# Reading a Thioesterase Surface, One Mutation at a Time

What does a small protein find when it settles on this thioesterase from Flavobacteriaceae? Two kinds of surface, side by side. One is helical, offering leucine, valine and tyrosine mixed with glutamine and asparagine. The other is a strand whose backbone is open to pairing and whose side chains run from greasy to charged. The binder, a 94-residue minibinder, lays its first and eighth strands along that target strand and reaches the helices with neighbouring side chains.

The target's sequence: MISKKFEIEKTVQKKHLDDLNHVNNVQYLYWVQEVSQAHWDNLINKKKILEKGLWVVRSHKIEYKNLTKLNDKIIISTYVKNVKGYLSERSVVIKLKKTEKILVKCLTEWCFIDLKTQKLKKIPQEIIKLFNDIN

The starting binder's sequence: QKSKEKFYVLMVNTPDFSIMVIIRKVDGRVRANAYTREKGKDDRYEESAPVEVERLGDDTYSLLFRDPRDPSRTFRFVVRLKGNTIELLEFKIR

Co-folded model of the target and the binder:
Amino acid sequence: MISKKFEIEKTVQKKHLDDLNHVNNVQYLYWVQEVSQAHWDNLINKKKILEKGLWVVRSHKIEYKNLTKLNDKIIISTYVKNVKGYLSERSVVIKLKKTEKILVKCLTEWCFIDLKTQKLKKIPQEIIKLFNDIN
Amino acid sequence: QKSKEKFYVLMVNTPDFSIMVIIRKVDGRVRANAYTREKGKDDRYEESAPVEVERLGDDTYSLLFRDPRDPSRTFRFVVRLKGNTIELLEFKIR
């Protein structure tokens, strides 16, 4: 693990549910994106670091472990697990707050792309240090 | 009983905006919706122009949609969808 965990808390509302009164699987994808974005925004705001490219999902694997119901309180936590040249590996886990039961596990590889050339770009050392030094 | 349905997400984060593409696969058919959010403004996602999906191979698809902020610009993704995994093969802004 090369970054500290970043977490947000949600309470499941009726709008998050499917026809079976469980959280819709697509809703978990929205939460995965939200926590990942919030973590990144928090990092760059604290350091006023200009991005030198853009981040695009290279690969994504999600596992739905347990169902989630109305009024459940959930913790959505994320951290950067590894960085390998052009790729950053991010873990997201969604748990019930009360029991710590795992609801969703998600592993995402992000690639860094040069904004001008639109080609894969090695992740700058200043970004790698950002994950390691401040969290 | 509902058909087997799988969901995938692509995300793009730039200094000025983010893009989320939600991909749904049902019985070999693929549909997608793309959403954009501008940083430093209302943090709500707005749906882009409809995503044009073209099958290129057994598990490979082209996704094409217009930038809602600049209609002369398009985003193109080529992805492989396999099991619970999405893999990005190409990404281009034109």
């Amino acid at each position: 693990m090369i970054s500290k965990k970043f977490e947000i808390e949600k309470t499941v509302q009726k709008k998050h549910l499917d026809d079976l009164n469980h959280v819709n699987n697509v809703q978990y994808l929205y939460w995965v994106q939200e926590v990942s974005q919030a973590h990144w925004d928090n990092l760059i705001n604290k350091k006023k670091i200009l991005e030198k490219g853009l981040w695009v999902v290279r690969s994504h694997k999600i596992e739905y472990k347990n169902l989630t119901k109305l009024n459940d309180k959930i913790i959505i936590s994320t951290y950067v697990k590894n960085v390998k040249g052009y790729l950053s590996e991010r873990s997201v886990v969604i748990k019930l707050k009360k029991t710590e039961k795992i609801l969703v596990k998600c592993l995402t590889e992000w690639c860094f792309i040069d904004l001008k050339t639109q080609k894969l770009k090695k992740i700058p050392q200043e970004i790698i240090k950002l994950f390691n030094d401040i969290n | 009983q509902k058909s087997k349905e799988k969901f995938y997400v692509l995300m793009v984060n730039t200094p000025d905006f983010s893009i989320m593409v939600i991909i749904r696969k049902v019985d070999g058919r693929v549909r997608a919706n793309a959403y954009t959010r501008e940083k430093g403004k209302d943090d709500r996602y707005e749906e882009s122009a409809p995503v044009e999906v073209e099958r290129l191979g057994d598990d490979t698809y082209s996704l094409l949609f217009r930038d809602p902020r600049d209609p002369s610009r398009t985003f193109r993704f080529v992805v492989r969808l396999k099991g619970n995994t999405i893999e990005l093969l190409e990404f281009k802004i034109r």

In the starting model, the binder's Met11 and Asn13 pair through their backbones with the target's Val57 and Trp55, while Ile86 and Leu88 do the same with the target's His60 and Arg58. Phe7, Val9, Met20 and Ile22 face the target's helices, around Asn25, Val26, Leu29, Tyr30 and Gln33.

All the structures and binding effects discussed here are computed estimates, and only experiments could confirm them.

Each design below is compared with the working design, the best one so far.

## 1. Thr36Val/Glu46Arg/Pro50Asn

Start away from the contact surface. Thr36 sits on the binder's third strand, Glu46 on its fourth and Pro50 in a loop, and none has a steady contact with the target. Do these three mutations together tend to improve binding, or to spoil it?

They tend to spoil it, the prediction says, by a plain margin, so the working design is unchanged. The model gives no reliable placement for this variant, so there are no new contacts to read. With three changes made at once and no contacts lost that we can point to, the cause stays open.

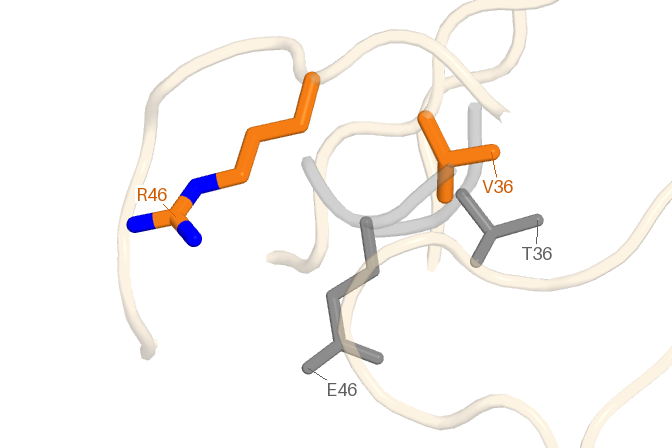
Close-up of Thr36Val and Glu46Arg, with old side chains in gray and new ones in orange; no residue of the target, which would be blue, is close enough to be drawn. The close-ups each come from a single predicted structure, whose polar contacts are dashed; some don't hold up in repeat predictions, and the text doesn't count them.

## 2. Met11Glu

Now move to the middle of the interface. Met11, on the binder's first strand, lies against the target's Gln33, Val57 and Trp110, and its backbone pairs with that of Val57. Is a glutamate here expected to increase affinity?

No; a large decrease is expected, and Met11 stays. The variant's pose is too uncertain to show what Glu11 touches. A likely reason is charge: a carboxylate gains little beside a valine and a tryptophan, and it must give up water to sit there.

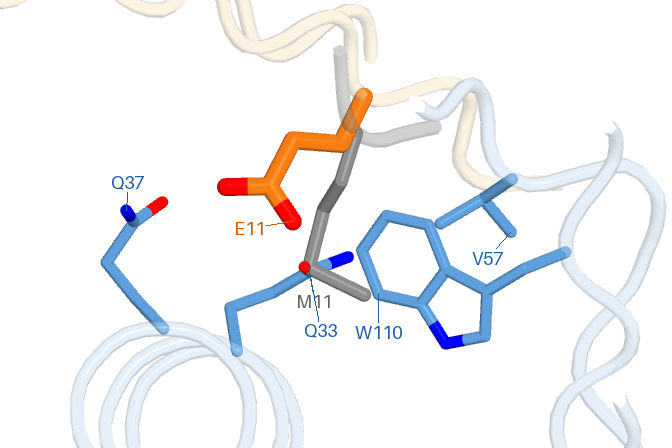
Close-up of Met11Glu with the target's Gln33, Gln37, Val57 and Trp110.

## 3. Ile93Glu

At the far end of the eighth strand, the binder's Ile93 rests against the target's Gln118 and also hydrogen-bonds to it through its own backbone. Assume Ile93 becomes glutamate. Is binding predicted to drop?

Yes, and far. The working design keeps its isoleucine. Once more the model cannot settle on a pose, so the fate of the Gln118 contacts is unknown. The backbone is present in either residue, so the suspect is the side chain, where a greasy group has been exchanged for a charged one.

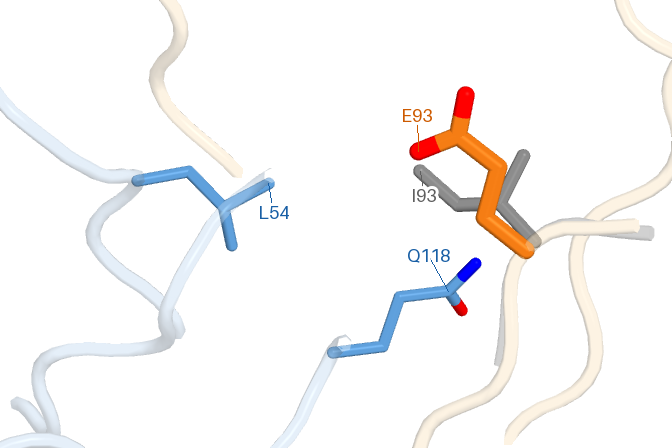
Close-up of Ile93Glu, the variant laid onto the earlier design's pose, with the target's Leu54 and Gln118.

## 4. Tyr8Lys/Leu10Tyr/Glu87Ala

Three positions change here. On the first strand, the binder's Tyr8 only grazes the target's Leu29, while Leu10 lies against Val57. On the eighth, Glu87 forms a salt bridge with the target's Arg58. How would you classify the triple variant: affinity-enhancing, affinity-reducing or neutral?

Strongly affinity-reducing, by prediction, so none of the three is kept. No dependable pose comes with that verdict. Alanine cannot form the salt bridge to Arg58, which may account for part of the loss, but the other two changes could matter as much.

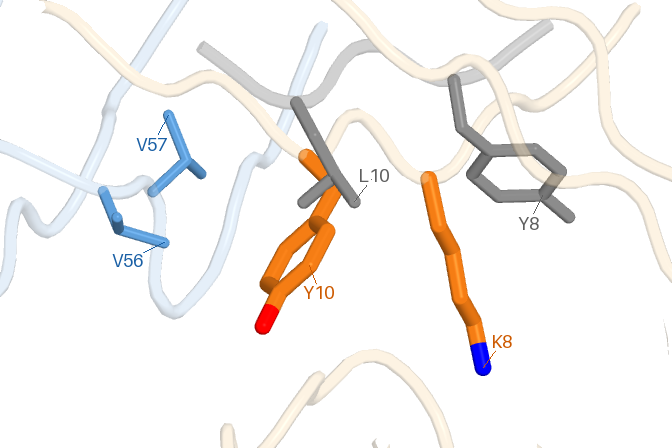
Close-up of Leu10Tyr and Tyr8Lys with the target's Val56 and Val57.

## 5. Arg37Gln

Arg37, on the binder's third strand, lies at the edge of the interface, lightly touching the target's Gln37 and Asp41. Imagine a binder that differs from the working design only in having glutamine here. How would its affinity compare?

Comparable, according to the prediction, and the arginine is retained. Gln37 of the binder makes no steady contact with the target. Elsewhere, the binder's Asn13 gains a hydrogen bond to the target's Gln33, and Pro15 loses its contact with Glu51. The arginine's touch was light to begin with, which probably explains why so little is lost with its charge.

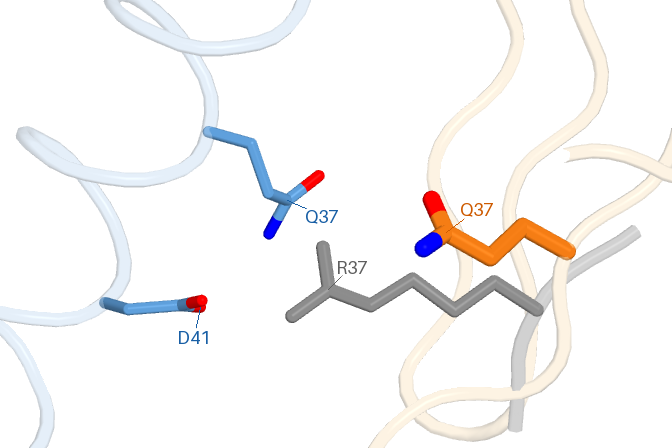
Close-up of Arg37Gln with the target's Gln37 and Asp41.

## 6. Phe77Leu

Phe77 is on the binder's seventh strand and scarcely meets the target, brushing only Val56. Would you say that leucine here tends to improve binding or to spoil it?

It is predicted to spoil it badly, and Phe77 remains. The modelled pose is not trustworthy enough to list contacts. So slight a touch on Val56 hardly explains so large a loss. Perhaps the aromatic ring supports the binder's own structure, though the contacts cannot confirm that.

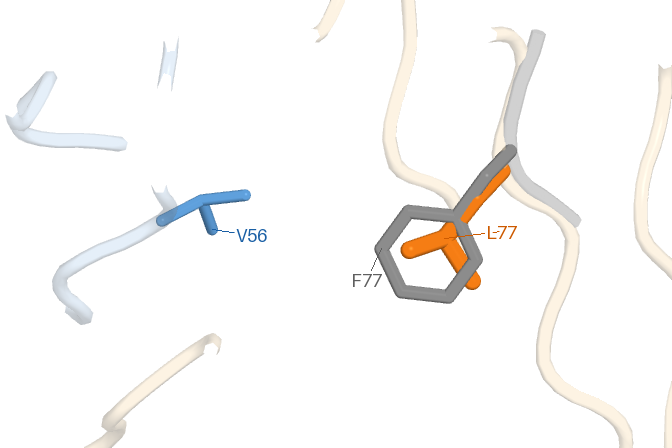
Close-up of Phe77Leu, the variant laid onto the earlier design's pose, with the target's Val56.

## 7. Val9Met

Val9, on the first strand, sits against the target's Leu29 and His60, where helix and strand come together. Is methionine, longer and still nonpolar, expected to increase affinity here?

Yes, an increase is expected, and Met9 joins the working design. It keeps the contact with Leu29 and reaches Gln33 on the target's helix, while the contact with His60 is no longer seen. The probable reason is length: methionine extends further along the helix than valine can.

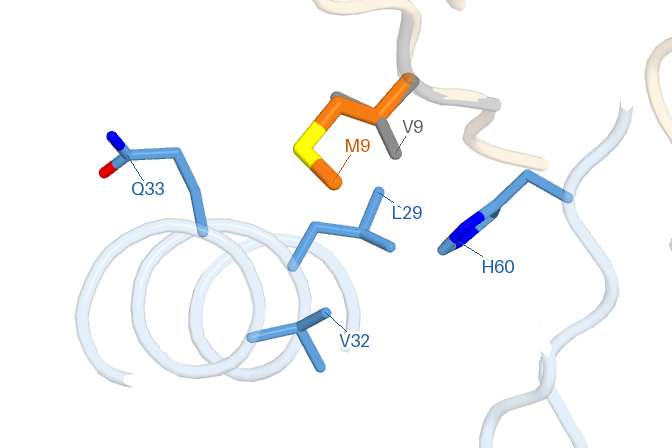
Close-up of Val9Met with the target's Leu29, Val32, Gln33 and His60.

## 8. Ile86Leu

The binder's Ile86, on the eighth strand, pairs backbone to backbone with the target's His60 and also rests its side chain there. Leucine has the same number of atoms in a different shape. Assume the swap is made. Is binding predicted to drop?

No, it is predicted to rise, and Leu86 is carried forward alongside Met9. Yet the contacts do not show why. The backbone pairing with His60 survives, but the side-chain contact with it drops out. The gain has to be taken as the model's verdict, without a visible cause.

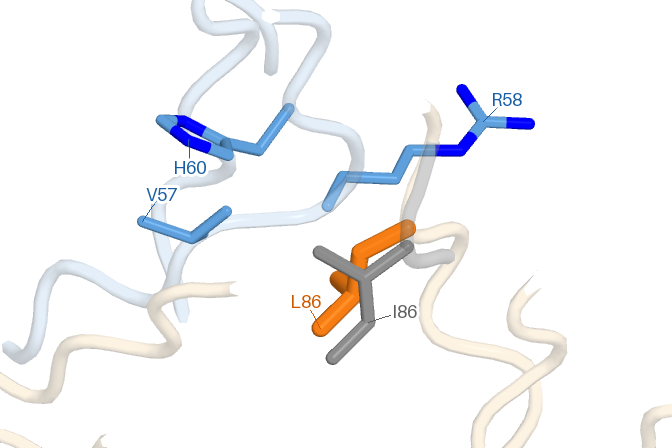
Close-up of Ile86Leu with the target's Val57, Arg58 and His60.

## 9. Arg37Gln/Leu86His/Glu87Val

In the current working model, the binder's Arg37 lies against the target's Gln37 and makes a salt bridge with Asp41. Leu86 holds its backbone pairing with His60, and Glu87 lightly touches Arg58 and Ser59. All three change at once. Is the result affinity-enhancing, affinity-reducing or neutral?

Affinity-reducing, and strongly so in the prediction; the working design stands. Gln37 of the binder loses its target contacts. His86 now rests on Ser59 and His60, but its backbone pairing with His60 is gone. Val87 touches what Glu87 touched. The binder's Thr85 gains Lys61, while Leu10 loses Val57. The lost backbone pairing is a reasonable suspect, though this trio cannot isolate it.

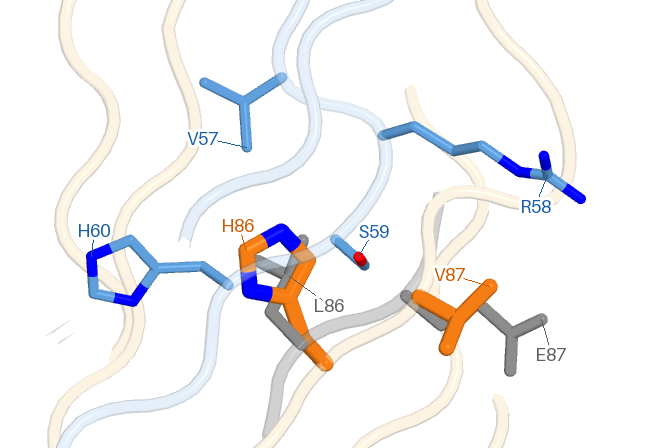
Close-up of Leu86His and Glu87Val with the target's Val57, Arg58, Ser59 and His60.

## 10. Leu88Val/Phe91Leu/Lys92Tyr

Further along the eighth strand, the binder's Leu88 pairs with Arg58 through its backbone and packs against it. Phe91 covers the target's Leu54, Val56 and Ile113, and Lys92 grazes Gln118. Picture a binder that differs from the working design only by these three mutations. How does its affinity compare?

It is predicted to be roughly unchanged, and the original three residues stay. Val88 keeps the pairing and the packing on Arg58. Leu91 holds on to Val56 alone, and Tyr92 has no steady contact. The binder's Tyr45 also loses Gln33. Both strand replacements at 88 and 91 remain nonpolar, which may be why the set is tolerated.

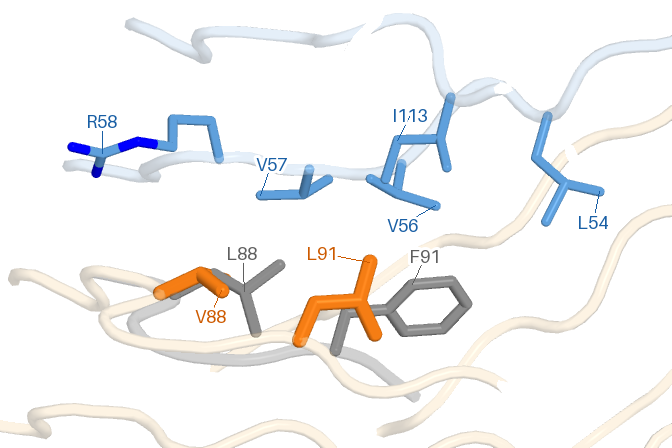
Close-up of Leu88Val and Phe91Leu with the target's Leu54, Val56, Val57, Arg58 and Ile113.

## 11. Leu86Tyr

Return to position 86, this time alone. The binder's Leu86 is paired through its backbone with the target's His60. Does a tyrosine tend to improve binding or spoil it?

It tends to spoil it, the model predicts, so Leu86 stays. Notice that Tyr86 touches more of the target: Arg58, Ser59 and His60. Met9 also gains Val32, and Thr85 gains Lys61. But the backbone pairing at His60 disappears, and Leu10 loses Val57. A bulky ring may simply fit this strand less well than leucine, and extra contacts do not make up for it.

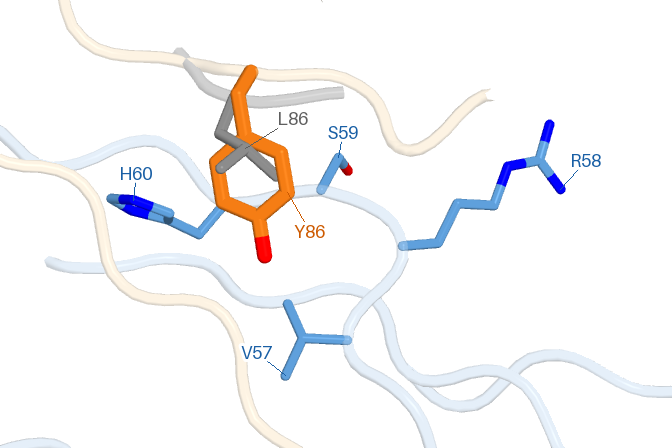
Close-up of Leu86Tyr with the target's Val57, Arg58, Ser59 and His60.

## 12. Thr85Val

Next door, the binder's Thr85 lightly touches the target's His60 and Lys61. Is valine, similar in size but without the hydroxyl, expected to increase affinity?

No; no real change is expected, and threonine is kept. Val85 now packs on Lys61, a modest gain on paper. The two side chains are so close in size that a similar result is unsurprising.

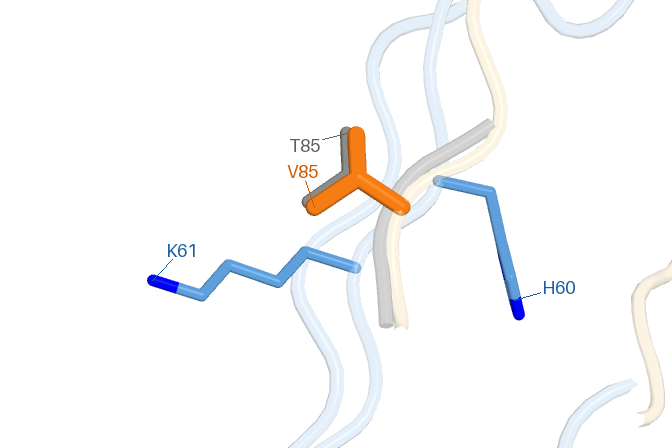
Close-up of Thr85Val with the target's His60 and Lys61.

## 13. Ser18Thr

On the second strand, the binder's Ser18 hydrogen-bonds to the target's Gln37. Assume threonine replaces it, adding one methyl group and keeping the hydroxyl. Is binding predicted to drop?

No, it is predicted to stay about level, and Ser18 is retained. Thr18 makes the same hydrogen bond to Gln37. The likely explanation is that the polar group survives and the added methyl finds nothing new to touch.

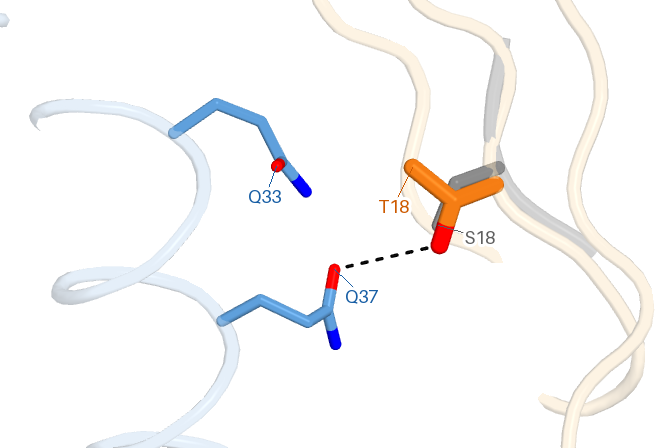
Close-up of Ser18Thr with the target's Gln33 and Gln37.

## 14. Met11Asn/Thr36Val/Tyr45Trp

Two familiar positions return with a new one. The binder's Met11 touches the target's Gln33, Val57 and Trp110 and pairs with Val57. Thr36 has no steady contact. Tyr45, in a loop, packs on Gln33 and hydrogen-bonds to it. How would you classify the three mutations together?

Affinity-enhancing, by prediction, and all three enter the working design. Asn11 keeps the pairing with Val57 and the contact with Trp110 but leaves Gln33. Trp45 still packs on Gln33, without the hydrogen bond, and Val36 touches nothing. Around them, Met9 gains Val32, Leu86 gains His60 and Leu88 gains Val56. Those added contacts may underlie the gain, but which mutation deserves the credit cannot be told.

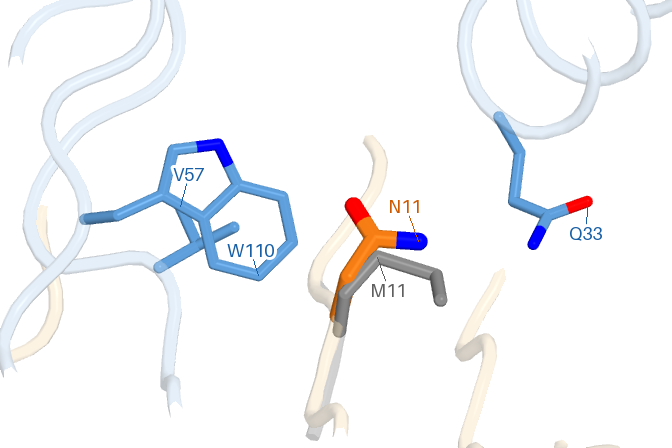
Close-up of Met11Asn with the target's Gln33, Val57 and Trp110.

## 15. Ser3Pro/Ser18Gln/Ile22Val

The binder's Ser3 lies in a loop without steady contact, Ser18 hydrogen-bonds to the target's Gln37, and Ile22 packs on Tyr30. How would a binder with all three changed compare with the working design?

Its predicted affinity is comparable, so nothing is carried forward. Pro3 remains out of contact, Gln18 still bonds to Gln37, and Val22 still packs on Tyr30. Met9 shifts, gaining Tyr30 but losing Val32 and His60, and Met20 loses Gln33. The direct contacts at the mutated positions survive, which is probably why the total barely moves.

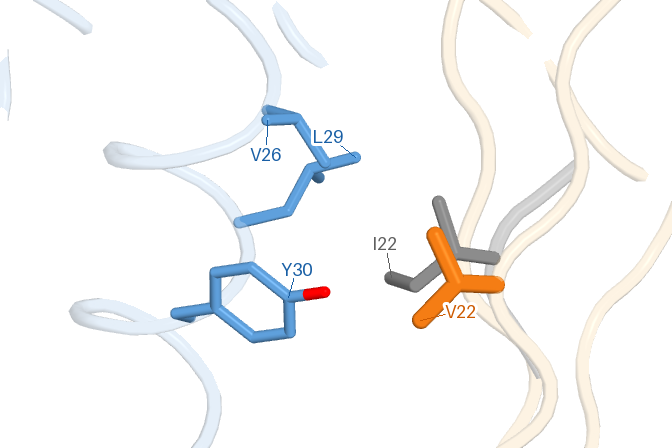
Close-up of Ile22Val with the target's Val26, Leu29 and Tyr30.

## 16. Met9Thr

In the working design, the binder's Met9 touches the target's Leu29, Val32, Gln33 and His60. Does a threonine, shorter and more polar, tend to improve binding or spoil it?

It is predicted to spoil it by a wide margin, and Met9 stays. Thr9 keeps Leu29 and His60 but loses Val32 and Gln33, and Leu86 gives up its packing on His60. The short side chain most likely cannot cover the helix as methionine does.

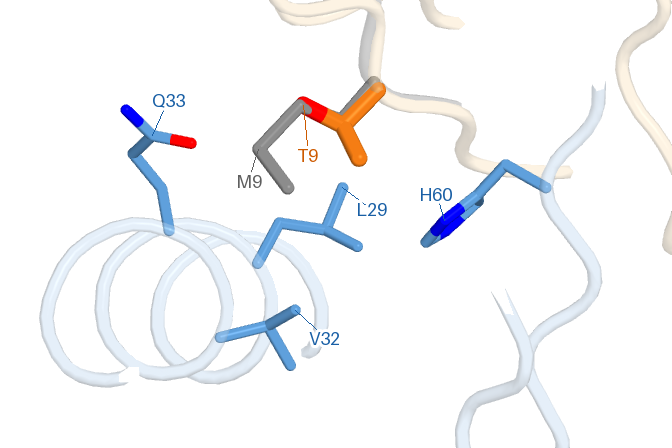
Close-up of Met9Thr with the target's Leu29, Val32, Gln33 and His60.

## 17. Phe7Glu

At the start of the first strand, the binder's Phe7 packs on the target's Asn25 and Val26. Is a glutamate expected to increase affinity?

No; no change is expected, and Phe7 is kept. Glu7 still packs on both residues and adds a hydrogen bond to Asn25, while Ile22 gains Val26. That new bond may offset what the lost ring provided, since asparagine gives a polar side chain something to bind.

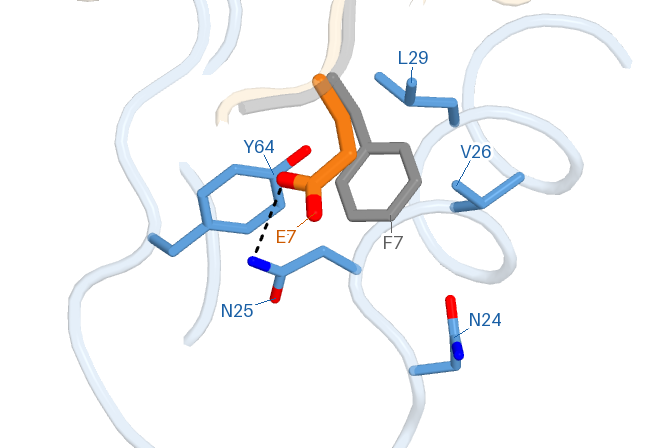
Close-up of Phe7Glu with the target's Asn24, Asn25, Val26, Leu29 and Tyr64.

## 18. Glu5Asp/Met9Val/Leu86Ile

The binder's Glu5 is in a loop and has no steady contact. Met9 spans Leu29, Val32, Gln33 and His60, and Leu86 pairs with and packs on His60. Assume aspartate, valine and isoleucine replace them. Is binding predicted to drop?

Yes, and by a large amount; the working design is unchanged. Asp5 still touches nothing. Val9 keeps Leu29 and His60 but loses Val32 and Gln33, while Ile86 retains both kinds of contact with His60. The binder's Asn84 also loses its backbone pairing with Ile62. The shorter residue at 9 is a likely contributor, though the three changes are not separated.

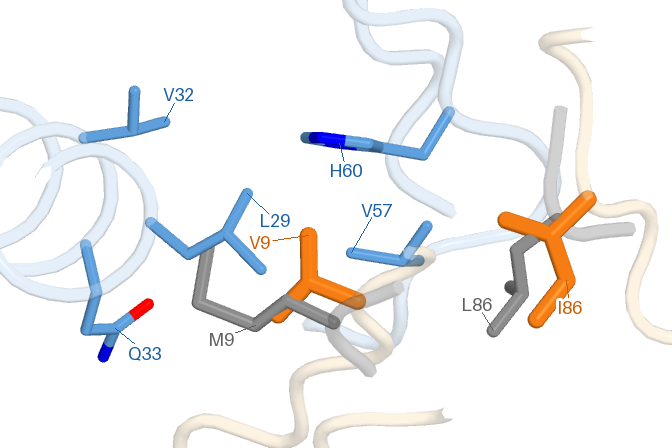
Close-up of Met9Val and Leu86Ile with the target's Leu29, Val32, Gln33, Val57 and His60.

## What this target wants from a binder

The best design overall is the one that emerged from the fourteenth comparison. It carries Val9Met, Met11Asn, Thr36Val, Tyr45Trp and Ile86Leu, and is predicted to bind far better than the starting binder.

The final binder's sequence: QKSKEKFYMLNVNTPDFSIMVIIRKVDGRVRANAYVREKGKDDRWEESAPVEVERLGDDTYSLLFRDPRDPSRTFRFVVRLKGNTLELLEFKIR

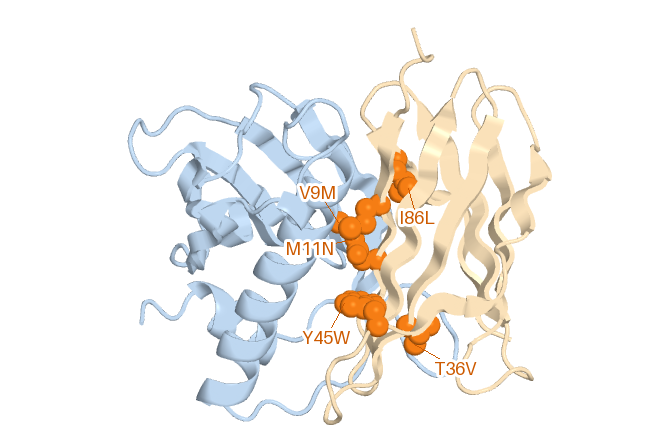
The whole final complex, target pale blue and binder pale orange, with the side chains that differ from the start shown as orange spheres.

So what do the predictions favor? At position 9, a long, nonpolar side chain: methionine reaches the target's Val32 and Gln33 along the helix, and valine or threonine falls short. At 86, leucine is preferred. Tyrosine does worse there even with more contacts, and histidine appears only in a poor combination.

At 11, beside the target's Val57 and Trp110, avoid a negative charge. Asparagine is acceptable within a successful trio, though its own share is unknown. At 93, near Gln118, keep the greasy isoleucine rather than glutamate. At 77, keep phenylalanine, even though it hardly touches the target.

Other places are more forgiving. Position 7 accepts phenylalanine or glutamate beside Asn25, position 18 does well with a side chain that can hydrogen-bond to Gln37, and 85 takes threonine or valine. Above all, the predictions favor preserving the backbone pairing with the target's strand, and judging a mutation by more than the number of contacts it adds.